User: The target is the tRNA threonylcarbamoyladenosine biosynthesis protein TsaE from Bacteroidota.

Target sequence: MKIIINDVNRIHEAARRFVDHMDNRKVFAFYGTMGAGKTTFIKAVCETLGVEDVITSPTFAIVNEYRTKATQQPIYHFDFYRIKKLEEVYDMGYEDYFYSGALCFLEWPELVDDILPADAVKVSIAEQADGTRMLEY

Starting minibinder sequence: RRFERVADRLRRDLEDEFRDVRLLSSRVRNGRFWFKFRYTTRNGNTGTALLPYPDDDDERFFRRRRR

Reply: All structures and outcomes here are computed, with effects judged at the predicted interface rather than measured.

User: What does Phe18→Tyr + Phe62→Leu do to the binder?

Reply: Predicted affinity is about unchanged. Neither version has a reliable placement on the target, so there are no contacts to compare. The starting sequence remains the working design.

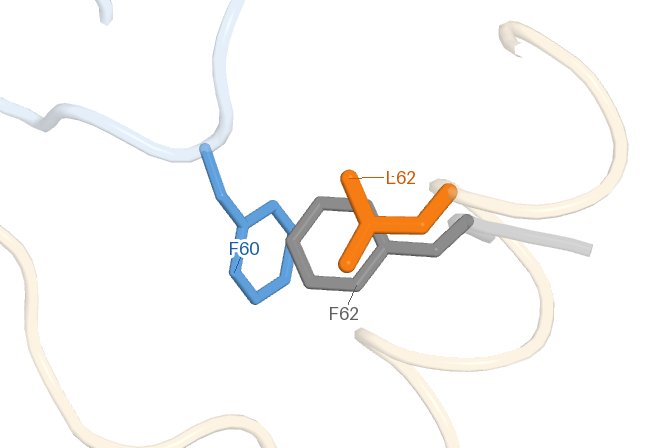
Phe62→Leu near target Phe60, with the old binder overlaid on the new pose, the old side chain gray, the new one orange and target residues blue. The close-ups each come from a single predicted structure, whose polar contacts are dashed; the text counts only contacts that most of the models share.

User: And Arg27→Glu + Asp57→Ser?

Reply: The pair underperforms in silico and is dropped. These edits sit in the binder's first strand and second helix, but its position remains too uncertain to explain the loss.

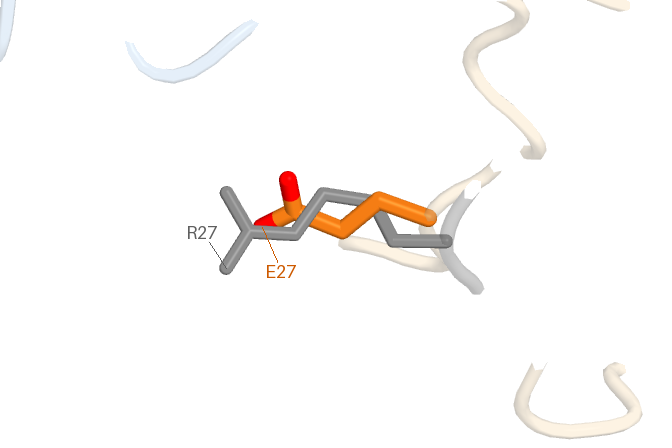
Arg27→Glu in overlay, with no target residue close enough to draw.

User: What about Leu50→Trp + Asp57→Leu?

Reply: Predicted affinity falls, so neither stays. The binder's third strand gains bulk and its second helix loses a charge, but no dependable pose emerges and neither edit can be singled out.

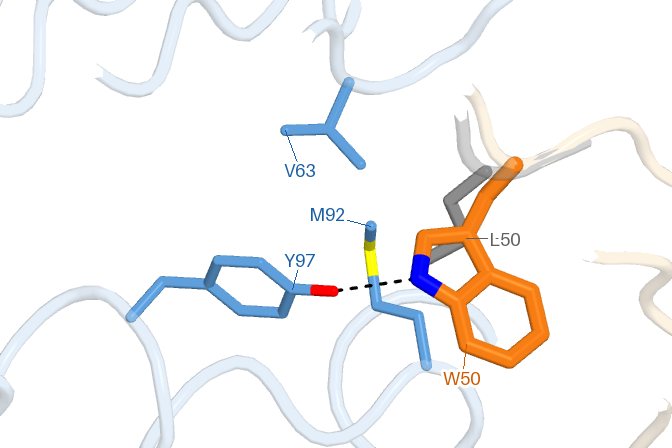
Leu50→Trp beside target Val63, Met92 and Tyr97.

User: How does Asn30→His fare?

Reply: Predicted affinity rises, and this becomes the working design. The binder now has a credible pose, with its loop residue His30 lying against target Glu87 and hydrogen bonding to both Glu87 and Asp91. The imidazole ring may span these carboxylates better than asparagine's shorter amide.

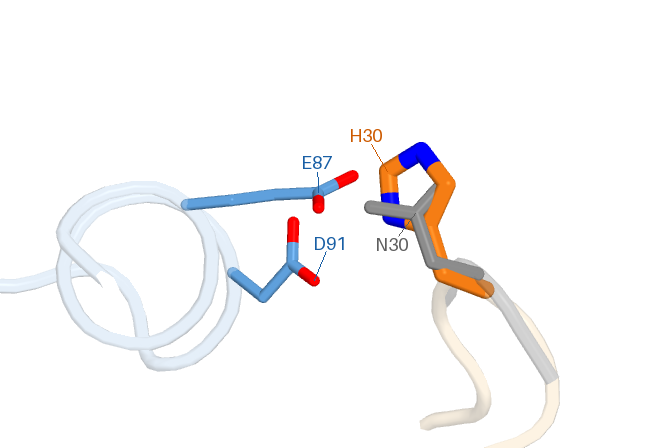
Asn30→His with target Glu87 and Asp91.

User: The next step is Arg67→His.

Reply: The predicted effect is neutral, and the edit is left out. The binder's terminal arginine only grazes target Thr39 and Thr40, and histidine finds no lasting partner, so little seems to be at stake there.

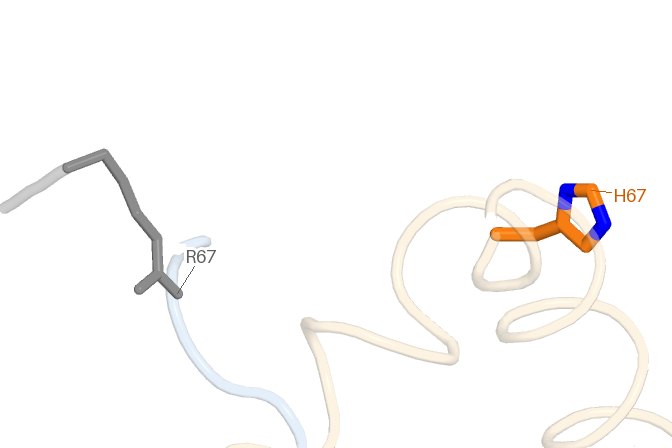
Arg67→His in overlay, with no target residue within drawing range.

User: What happens with Arg29→Ala + Asn43→Ala?

Reply: The predicted effect is negative, so both are discarded. In the working design, first-strand Arg29 rests against target Asp91, and loop residue Asn43 hydrogen bonds to target Asp53. Alanines remove both polar groups and the pose becomes uncertain, though either loss could be responsible.

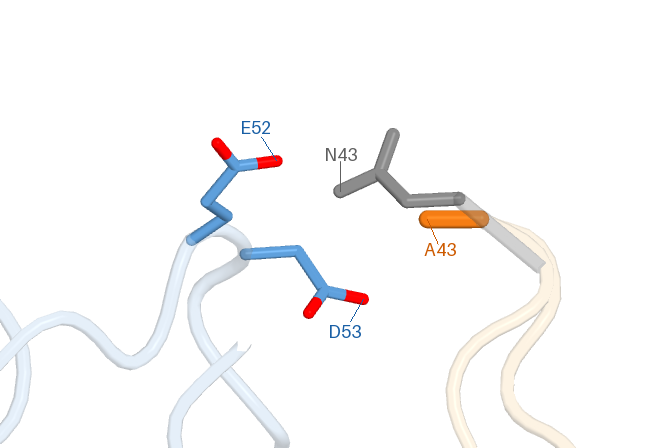
Asn43→Ala near target Glu52 and Asp53.

User: And Asn43→Asp alone?

Reply: It underperforms in silico, and the binder keeps Asn43. The amide's hydrogen bond to target Asp53 gives way to an unreliable pose. Aspartate is similar in size but cannot donate that bond, and its charge probably repels target Glu52 and Asp53.

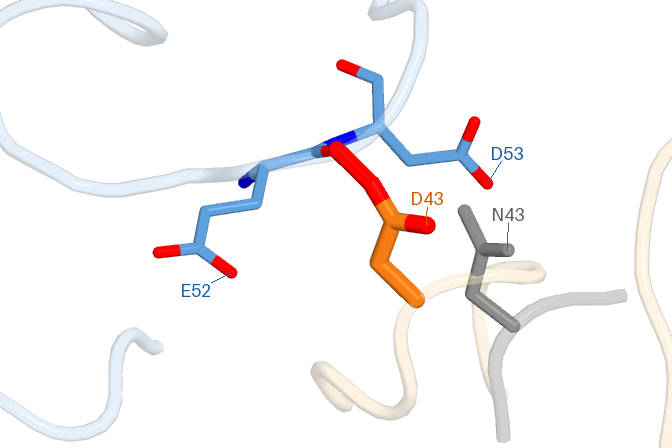
Asn43→Asp near target Glu52 and Asp53.

User: What does Leu50→Ile do?

Reply: Predicted affinity falls sharply, so leucine stays. Binder Leu50 pairs its third-strand backbone with target Ile62 and Val63 while nestling against Val63, Met92 and Tyr97. With isoleucine, the binder has no trustworthy placement. Both residues are hydrophobic, which suggests that branching nearer the backbone fits this patch poorly.

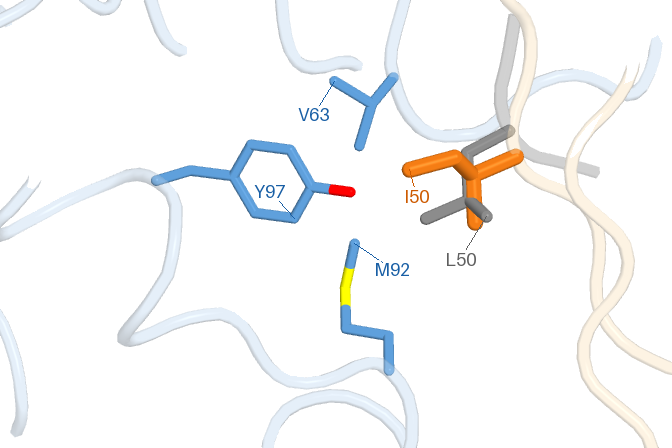
Leu50→Ile beside target Val63, Met92 and Tyr97.

User: How about Pro52→Met?

Reply: It outperforms the working design in silico by a wide margin and is adopted. Proline, in the binder's third strand, sits against target Ile62, whereas methionine lightly brushes Ile62, Ile83 and Glu88. The pose shifts: binder Arg32 gains a salt bridge to target Glu87 and contact with Glu88, while binder Asp55 loses its bridge to target Arg82. Replacing proline frees a backbone NH for strand pairing, which may matter more than the new side chain.

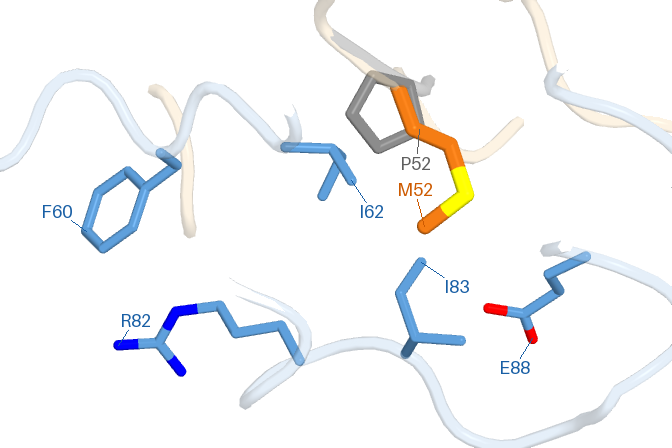
Pro52→Met among target Phe60, Ile62, Arg82, Ile83 and Glu88.

User: What comes of Ala49→Val + Phe61→Met?

Reply: The predicted effect is positive, and both carry forward. In the binder's third strand, Ala49 only skims target Ala61, Val63 and Asn64, while valine presses against Pro58 and Ala61. Binder Leu10 and Leu51 also gain contact with target Phe60, and binder Leu14 with target Pro58. In the second helix, binder Met61 loses phenylalanine's contact with target Arg82. Fuller hydrophobic packing plausibly explains the gain, but neither edit is tested alone.

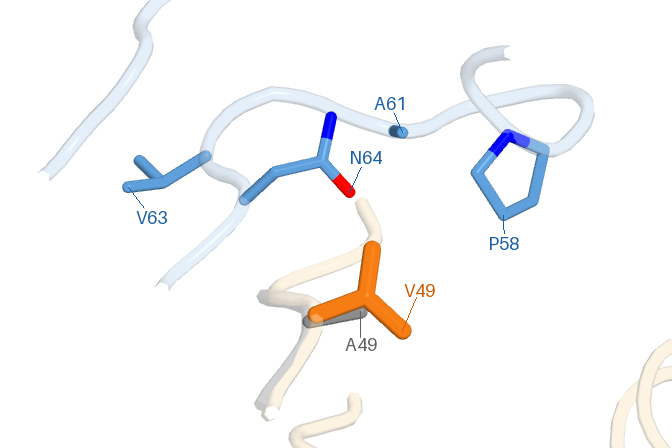
Ala49→Val with target Pro58, Ala61, Val63 and Asn64.

User: And Thr41→Val?

Reply: Predicted affinity falls, so the binder's second strand keeps threonine. Valine still touches target Asp53 but lacks the hydroxyl that hydrogen bonds to it, and binder Asn45 loses its bond to target Glu52. This acidic loop appears to prefer polar partners.

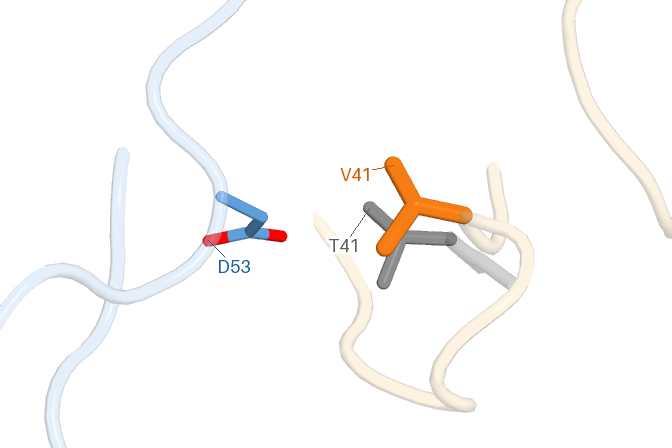
Thr41→Val beside target Asp53.

User: What about Arg63→Asp + Arg67→Glu?

Reply: Predicted affinity holds level, and neither is kept. Binder Arg63 has no stable target partner, and binder Arg67 only flanks target Thr59, Phe60 and Arg82. Neither replacement engages the target, which may be why reversing the charges matters so little.

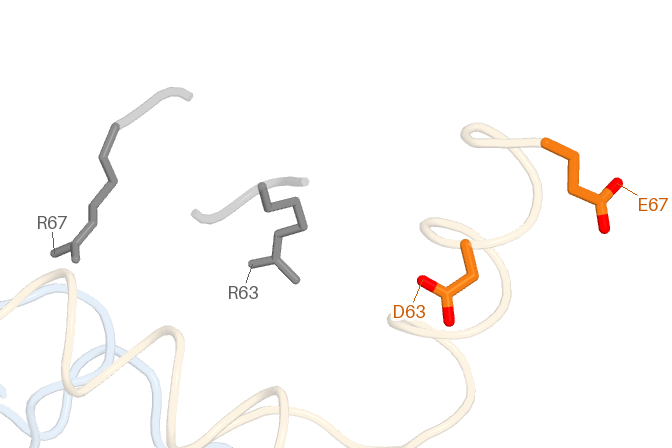
Arg63→Asp + Arg67→Glu in overlay, with no target residue near enough to show.

User: How does Lys36→Arg + Tyr53→Phe compare?

Reply: It ties in silico, leaving the working design as it is. Either basic residue at binder position 36 makes only glancing contact with target Tyr97. Either ring at binder position 53 lies against target Phe60, suggesting that the hydroxyl is dispensable.

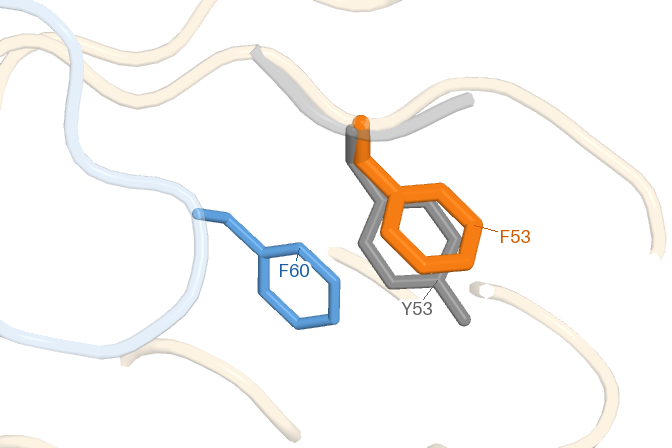
Tyr53→Phe beside target Phe60.

User: The next step is Leu50→Tyr.

Reply: The predicted effect is strongly negative, and leucine is retained. Tyrosine preserves the backbone bonds to target Ile62 and Val63 and the contacts with Val63 and Met92. However, binder Trp34 loses contact with target Asp91 and Met92, and binder Met52 with target Ile83, while binder Arg32 approaches the like-charged target Lys84. The larger ring probably disturbs its neighbours. Together with the isoleucine and tryptophan variants, this points to a preference for leucine's shape.

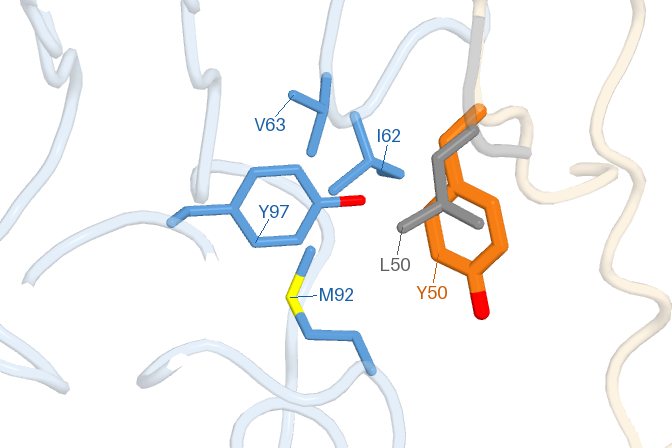
Leu50→Tyr with target Ile62, Val63, Met92 and Tyr97.

User: What does Leu14→Asp + Tyr39→Val do?

Reply: It underperforms heavily in silico and is dropped. Leu14, in the binder's first helix, covers target Pro58, which aspartate leaves. Second-strand Tyr39 leans on target Ile55, which valine scarcely reaches. The pose shifts, and binder Met52 loses a backbone bond to target Phe60. Lost hydrophobic cover is a likely cause, though the edits' shares are unknown.

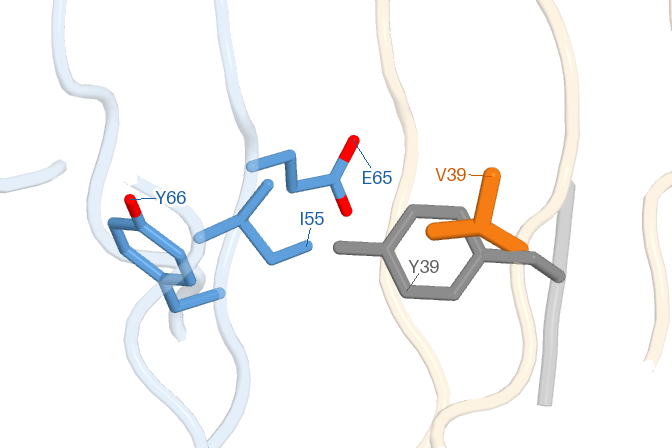
Tyr39→Val near target Ile55, Glu65 and Tyr66.

User: And Arg60→Trp + Arg64→Asn?

Reply: The predicted effect is neutral, so the arginines stay. Both positions lie in the binder's second helix and make no persistent target contact before or after.

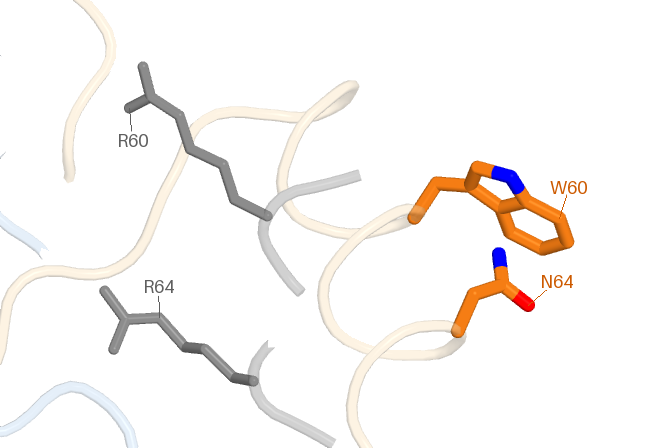
Arg60→Trp + Arg64→Asn in overlay, with no target residue close enough to appear.

User: What about Leu51→Glu?

Reply: Predicted affinity is essentially unchanged, and the edit is not adopted. Binder Leu51 touches target Phe60 and Ala61, while glutamate keeps only the Phe60 contact. Binder His30 regains a hydrogen bond to target Glu87, perhaps offsetting the loss.

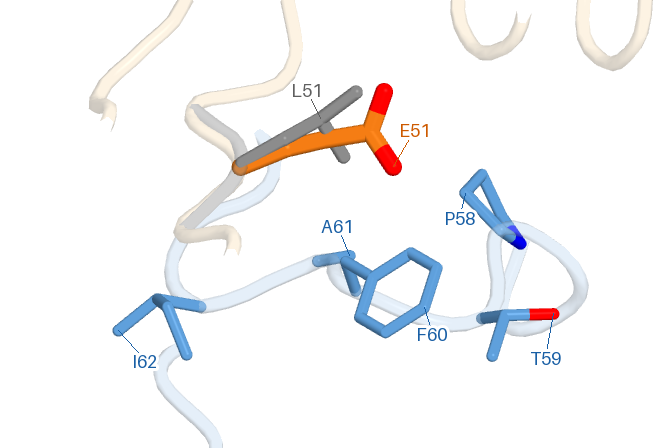
Leu51→Glu with target Pro58, Thr59, Phe60, Ala61 and Ile62.

User: How does Arg27→Trp + Thr48→Val fare?

Reply: Predicted affinity rises, and both join the working design. Binder Trp27 keeps arginine's hydrogen bond to the backbone of target Asp91 and adds contact with Met92. Binder Val48 gives up threonine's side-chain bond to target Glu65 but preserves the backbone pairing and packing. Binder Phe62 also meets target Arg82. The added nonpolar contact may drive the gain, but the two edits cannot be separated.

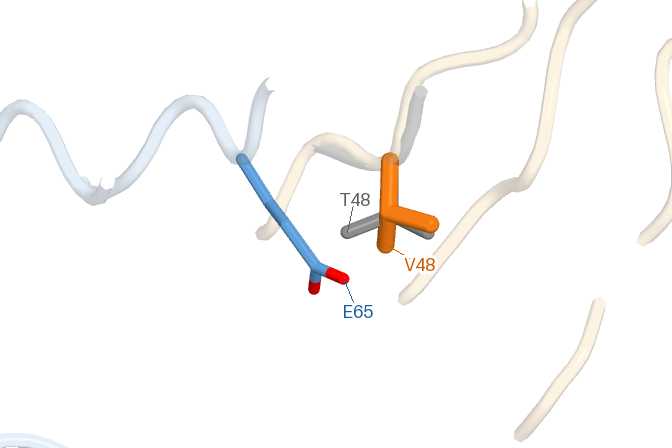
Thr48→Val beside target Glu65.

User: Which design is best overall?

Reply: The working design, which far outperforms the start in silico and has a confidently predicted interface. It carries Arg27→Trp + Asn30→His + Thr48→Val + Ala49→Val + Pro52→Met + Phe61→Met.

Final sequence: RRFERVADRLRRDLEDEFRDVRLLSSWVRHGRFWFKFRYTTRNGNTGVVLLMYPDDDDERMFRRRRR

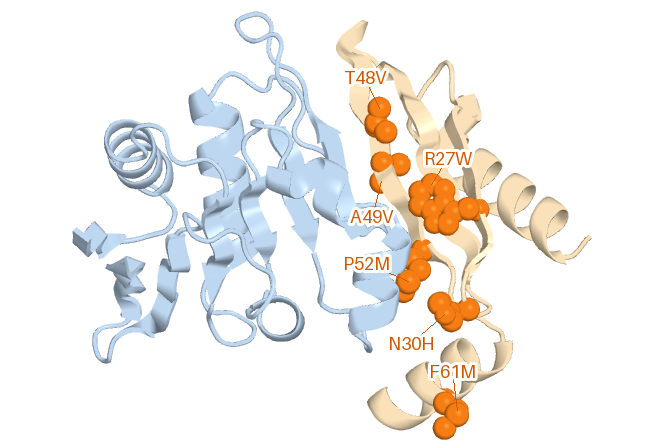
The whole final complex, with the target pale blue, the binder pale orange and side chains that differ from the start as orange spheres.

User: What does this target want from a binder?

Reply: The predictions favor a binder strand whose positions 48, 50 and 52 pair with the target backbone at Glu65, Val63, Ile62 and Phe60. They prefer leucine at 50, against target Val63, Met92 and Tyr97, and methionine over proline at 52.

Around that strand, they favor nonpolar or aromatic side chains: binder Leu14 and Val49 on target Pro58, binder Leu10 and a ring at 53 on target Phe60, binder Tyr39 on target Ile55, and binder Trp27 and Trp34 on target Met92. The acidic patches suit hydrogen-bond donors and positive charge, with binder His30 and Arg32 facing target Glu87, Glu88 and Asp91, and binder Thr41, Asn43 and Asn45 facing target Glu52 and Asp53.

On the binder, the predictions argue against reshaping Leu50, removing the hydroxyl at 41, placing an acid at 43, or stripping the hydrophobic cover from 14 and 39 together. Editing the arginines near its C-terminus makes little predicted difference.